# Substitutions in a minibinder against a Mu-like prophage FluMu gp41 family protein

The target was the Mu-like prophage FluMu gp41 family protein of *Burkholderia thailandensis*.

Target sequence: MIITLKHPLKLATGETVSTLTLRRGKRKDMAAAAKYSSDAGEQEDFLFARLTGLTVEDIGELDLADAKQLADSFRDMVEERDAAVDASAPAGAAGRDVRIDGRDAAAAR

Starting binder: QRRRRSRRRFRFYVYTDNGNVYYVEITPNYIRIYRIEDGEPVLISEIEELPYTLNDSSGFIRALIAAYKLIAEEEEAQ

Predicted complex (target, then binder):
């Protein structure tokens, strides 16, 4: 996913970027963020550093509006709420359950 | 004032390299981690009164990371 920044980001390299590429998160990314620190904010920054290819320090320089955009985009990908996933969305009263395996482990004994 | 749709909840399985299967439940009120032992879910860890709100995306992300942290801690304890 390409994220267009509202406030271009000056990287530690001196380069200024106006877009970020946010890849889909995987379970190993969550595990790595969980091990990175005990601080929730540092964990989140590390997660986004992994998913964008930036450093944690560069992530920390994002404008708050762009940081929010990044978080919203991650959540949309996890929940698959955009128009591209409407035909594949899980059916149900809540309509937004995250499913990893269609098989119930208890039923699979 | 109108009744809103219920807060989002996430339920999923995590299969680890050690061969363990965990069932995760994330709700506005708690995070619960069960390990599946002989086909039965056994509650192994939980967080109640979350410091996160699932209404905003940062809160959701932090809750998700917290769930994976509980699993990682359980895997290291074995």

All structures and binding effects below were computed and would need to be confirmed by experiment.

## Y68P

The predicted grip of the Y68P mutant loosened relative to the starting design, which remained the reference (the best design so far). In the binder's helix, Y68 had rested against target R27 and M30, whereas proline made no lasting contact. Binder L54 also lost its backbone hydrogen bond to target R75, and R62 its salt bridge to target E44. Proline probably both removed a useful ring and distorted the helix.

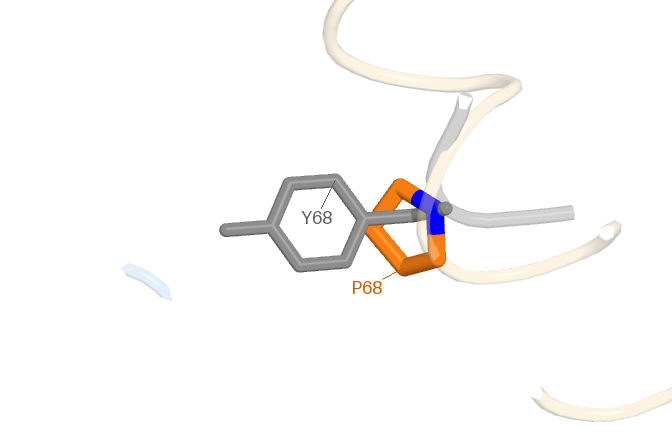
Y68P, with the old binder overlaid on the new pose and no target residue near enough to draw (in close-ups, old side chains are gray, new ones orange and target residues blue). The close-ups each come from a single predicted structure, whose polar contacts are dashed; only those that persist from model to model count as bonds in the text.

## Y68F and A72N

The Y68F/A72N mutant was predicted to outperform the reference and replaced it. F68 retained the contacts with target R27 and M30, suggesting that the tyrosine hydroxyl was dispensable. One helical turn along, A72 had only grazed target K35, whereas N72 lay against K35 and A31 and hydrogen-bonded to the A31 backbone. That bond could explain the gain, although neither substitution was tested alone.

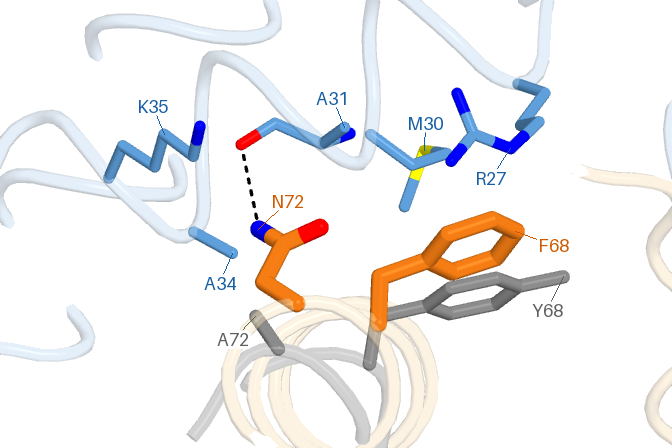
Y68F and A72N with target R27, M30, A31, A34 and K35.

## R9M, Y30F, S57Q and F68L

The R9M/Y30F/S57Q/F68L mutant was expected to bind far less tightly than the reference and was discarded. It could not be placed reliably on the target. Binder R9 and Y30 had made no stable contacts, but S57 had fitted against target A71, D72 and R75, hydrogen-bonding to D72. Crowding by glutamine there, or loss of the F68 ring, may have been responsible.

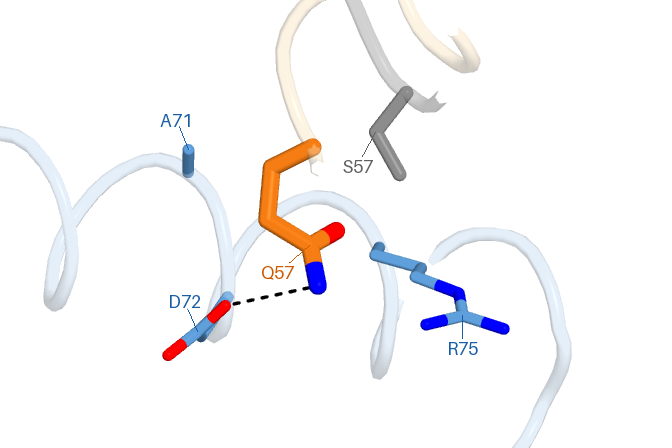
S57Q with target A71, D72 and R75.

## I61T

Introducing I61T left predicted binding about level, and the reference stood. From the binder's helix, I61 had touched target E44, F48, A71 and F74. The smaller threonine kept only E44 and F74, while binder I65 gained target L47, perhaps in compensation.

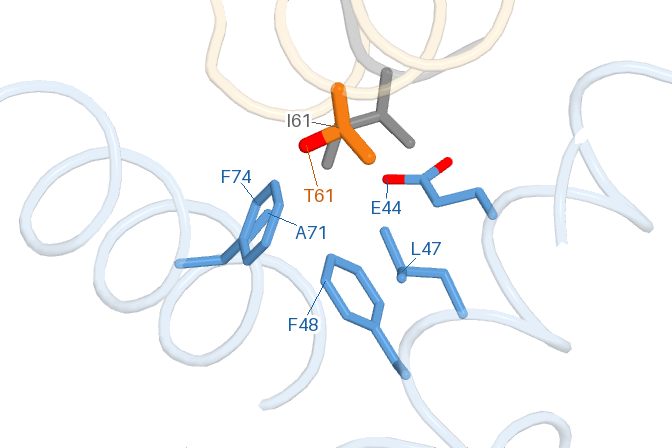
I61T with target E44, L47, F48, A71 and F74.

## R5S

The R5S mutant roughly kept the predicted affinity of the reference and was not adopted. Neither arginine nor serine at this position in the binder's N-terminal loop engaged the target persistently.

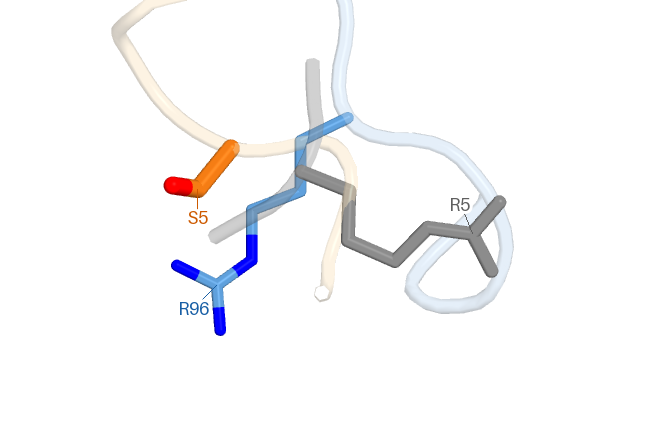
R5S with target R96.

## F12M

With F12M, the modelled grip tightened, and this mutant became the reference. In the binder's first strand, F12 had lacked a stable target contact, and M12 only brushed target D82. The pose shifted, however, bringing binder F10 against target V78 and D82, so the benefit of the flexible methionine may have been indirect.

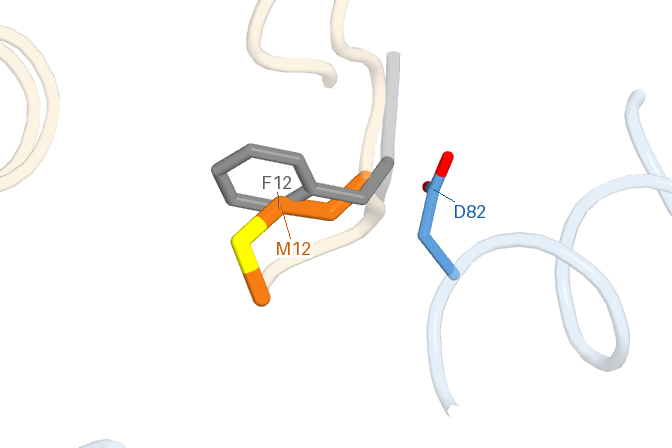
F12M with target D82, the old binder overlaid on the new pose.

## I61T with M12 present

Retested in this background, I61T performed on par with the reference in the predictions and was not retained. Threonine gave up target F48 and A71, kept F74 and reached E44, while binder I65 again met target L47. The site appeared to tolerate either β-branched side chain.

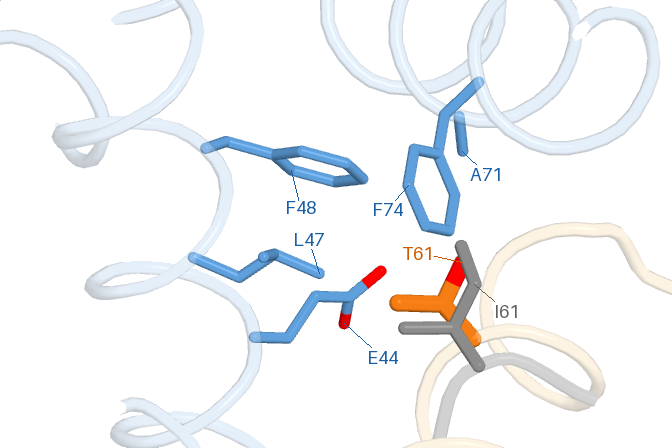
I61T with target E44, L47, F48, A71 and F74.

## F60L

On its own, F60L was expected to make the binder hold the target far less tightly, and it was rejected. The helical F60 had spanned target R75 and V78, but leucine reached only R75. Binder R11 also lost a salt bridge to target D86. A broad, flat ring seemed necessary to cover both the arginine side chain and the neighboring valine.

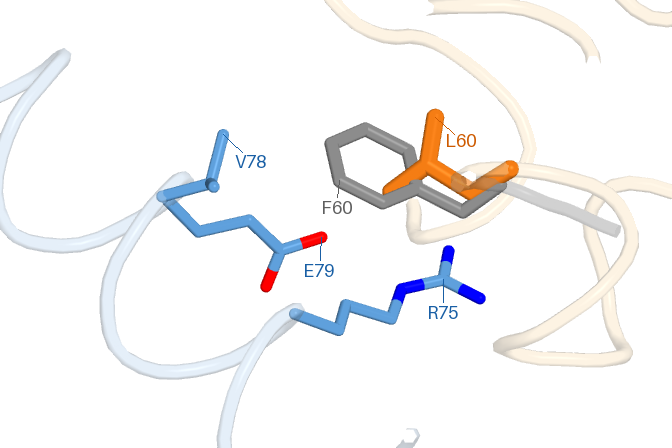
F60L with target R75, V78 and E79.

## R9A, P41A, R62K and N72D

When R9A, P41A, R62K and N72D were combined, predicted binding went down, and the reference was kept. K62 still touched target A40 but lacked the arginine's salt bridge to E44. Binder D72, whose carboxylate cannot donate a hydrogen bond, lost the bond to the target A31 backbone and the contact with K35. A9 gave up a marginal contact with target D101.

In the binder's fourth strand, A41 newly met target P90 and formed a backbone hydrogen bond with A91, while other binder residues reached nearby. The losses along the helix probably outweighed these additions, though no substitution was isolated.

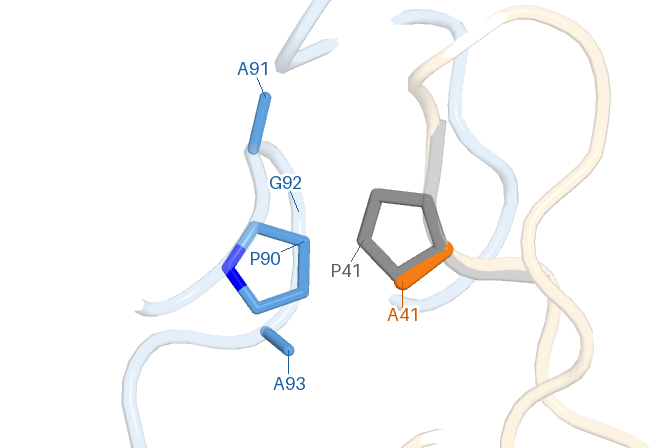
P41A with target P90, A91, G92 and A93, the old binder overlaid on the new pose.

## R4E and R11A

The R4E/R11A mutant was predicted to have much the same affinity as the reference, which stayed in place. Binder loop position 4 had no stable partner with either charge. In the first strand, A11 traded the salt bridge to target D86 for a glancing contact with A87, suggesting that this bridge contributed little.

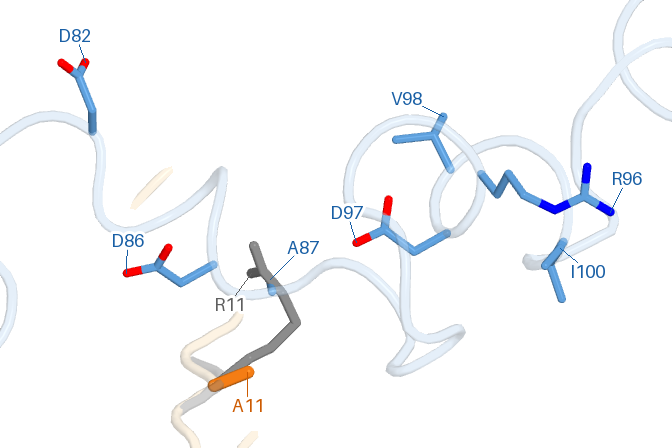
R11A with nearby target residues, including D82, D86 and A87.

## F10M

F10M loosened the computed grip and was not carried forward. From the first strand, F10 had covered target V78, E79 and D82, whereas methionine touched only V78. The bridge from binder R11 to target D86 also disappeared, but its loss had just been tolerated, making the missing aromatic surface the likelier cause.

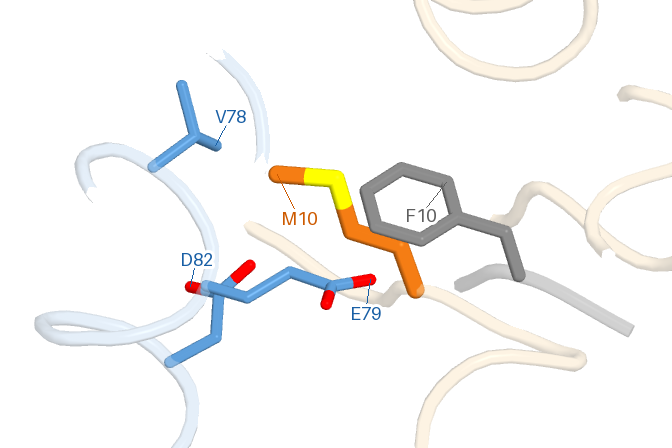
F10M with target V78, E79 and D82.

## R9K and V14D

The R9K/V14D mutant performed about as well as the reference in the predictions and was set aside. Loop position 9 exchanged a faint contact with target D101 for one with D82. In the first strand, V14 had skimmed target R27, and D14 formed a salt bridge with it. The cost of desolvating the charges may have offset their attraction.

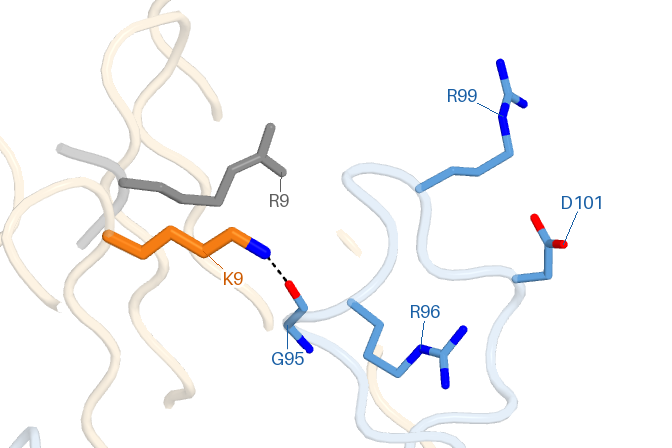
R9K with target G95, R96, R99 and D101.

## R4E

Taken alone, R4E was expected to bind about as tightly as the reference and was not kept. Neither side chain held a target contact, consistent with the indifference to charge reversal.

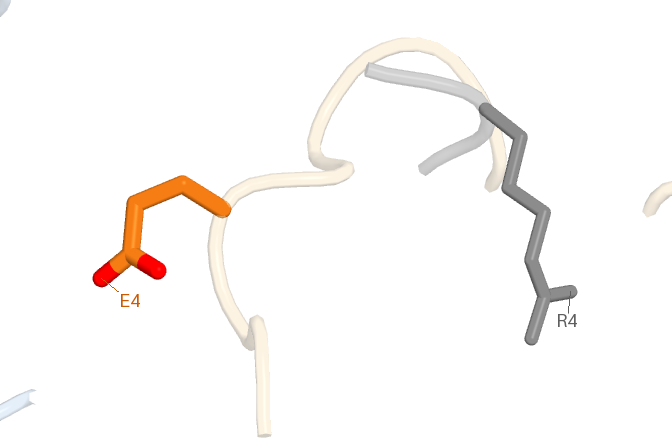
R4E, with the old binder overlaid on the new pose and no target residue near enough to draw.

## M12E and S58R

Making M12E and S58R together sent predicted binding sharply down, leaving the reference unchanged. E12 left target D82 and grazed V98, I100 and D101. In the helix, R58 replaced the serine's hydrogen bond to target E44 with a salt bridge. Binder F10 and R11 lost target D82 and D86, respectively. Glutamate may have been repelled by this acidic stretch, or arginine may have been too bulky, but the effects were not separated.

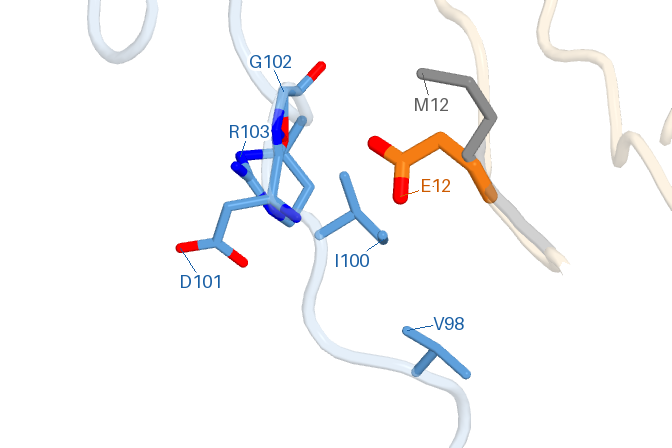
M12E with target V98, I100, D101, G102 and R103, the old binder overlaid on the new pose.

## R5S, S6D, T16Q and I61T

The R5S/S6D/T16Q/I61T mutant gained predicted affinity and became the reference. Loop residues S5 and D6 had no stable partners, and Q16, like the threonine before it, only brushed target R27. T61 left target A71 but touched E44, F48 and F74. Binder L64 gained target V78 and I65 gained L47, while the F10 and R11 contacts with target D82 and D86 lapsed.

Better hydrophobic seating of the helix was a plausible cause. However, R5S and I61T had each been neutral alone, and no single substitution could be credited.

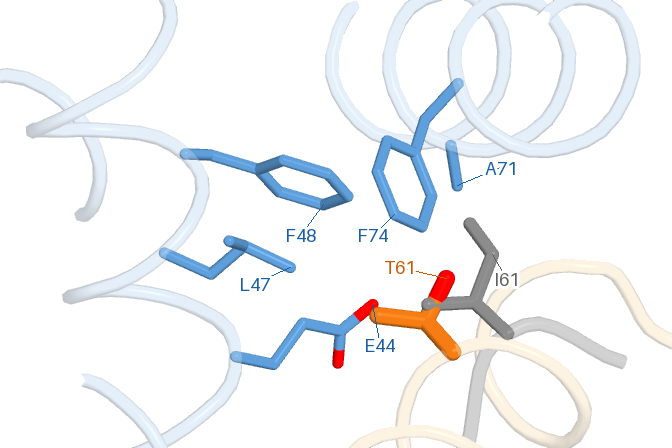
I61T with target E44, L47, F48, A71 and F74.

## R4E with S5, D6, Q16 and T61 present

In this background, R4E neither tightened nor loosened the predicted grip appreciably, and the reference was retained. Binder position 4 again formed no lasting target contact.

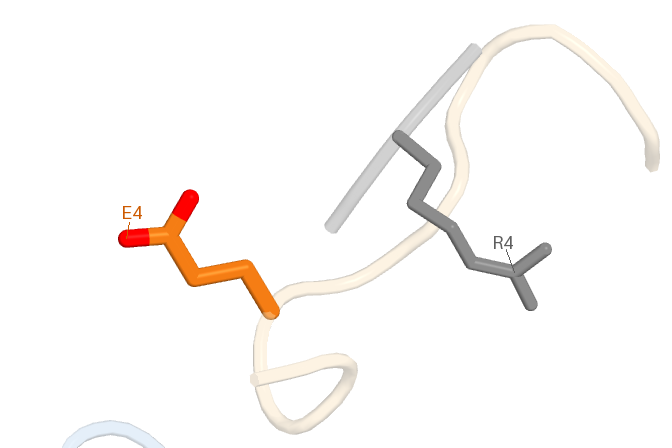
R4E, with the old binder overlaid on the new pose and no target residue close enough to show.

## Final design and target preferences

The best design carried R5S, S6D, F12M, T16Q, I61T, Y68F and A72N. It was predicted to bind far better than the starting design, with a confidently modelled interface.

Final binder: QRRRSDRRRFRMYVYQDNGNVYYVEITPNYIRIYRIEDGEPVLISEIEELPYTLNDSSGFTRALIAAFKLINEEEEAQ

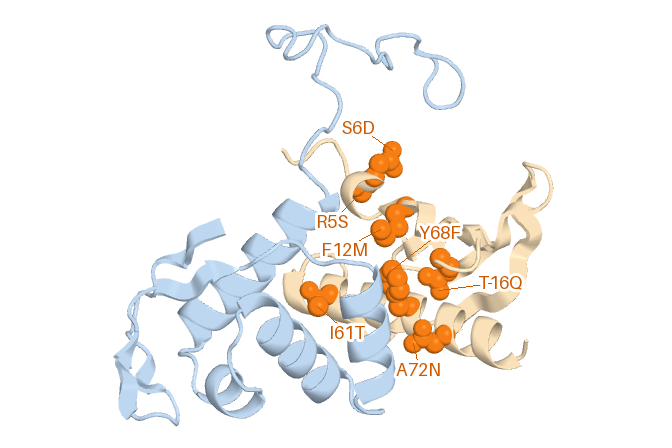
The final complex, with the target pale blue, the binder pale orange and side chains differing from the start as orange spheres.

The predictions favored a binder helix laid across the target's helices, with aromatic rings at position 60 (against target R75 and V78) and position 68 (against R27 and M30). Strand residue F10 added a ring against target V78 and E79. Binder L64 and I65, never varied, covered the largely hydrophobic surface around target M30, A33, A34, L47 and F74. Position 61 accepted isoleucine or threonine, and methionine was preferred to phenylalanine at position 12.

The favored polar contacts, supported only by combined substitutions, were binder S57 with target D72, binder S58 and R62 with target E44, and binder N72 with the target A31 backbone.

The predictions argued against proline at binder position 68 and against leucine at 60 or methionine at 10 in place of the rings. More tentatively, they disfavored large side chains at 57 and 58, lysine at 62, and acidic residues at 12 and 72. Charge changes at binder positions 4 and 5, or added salt bridges, offered no evident benefit.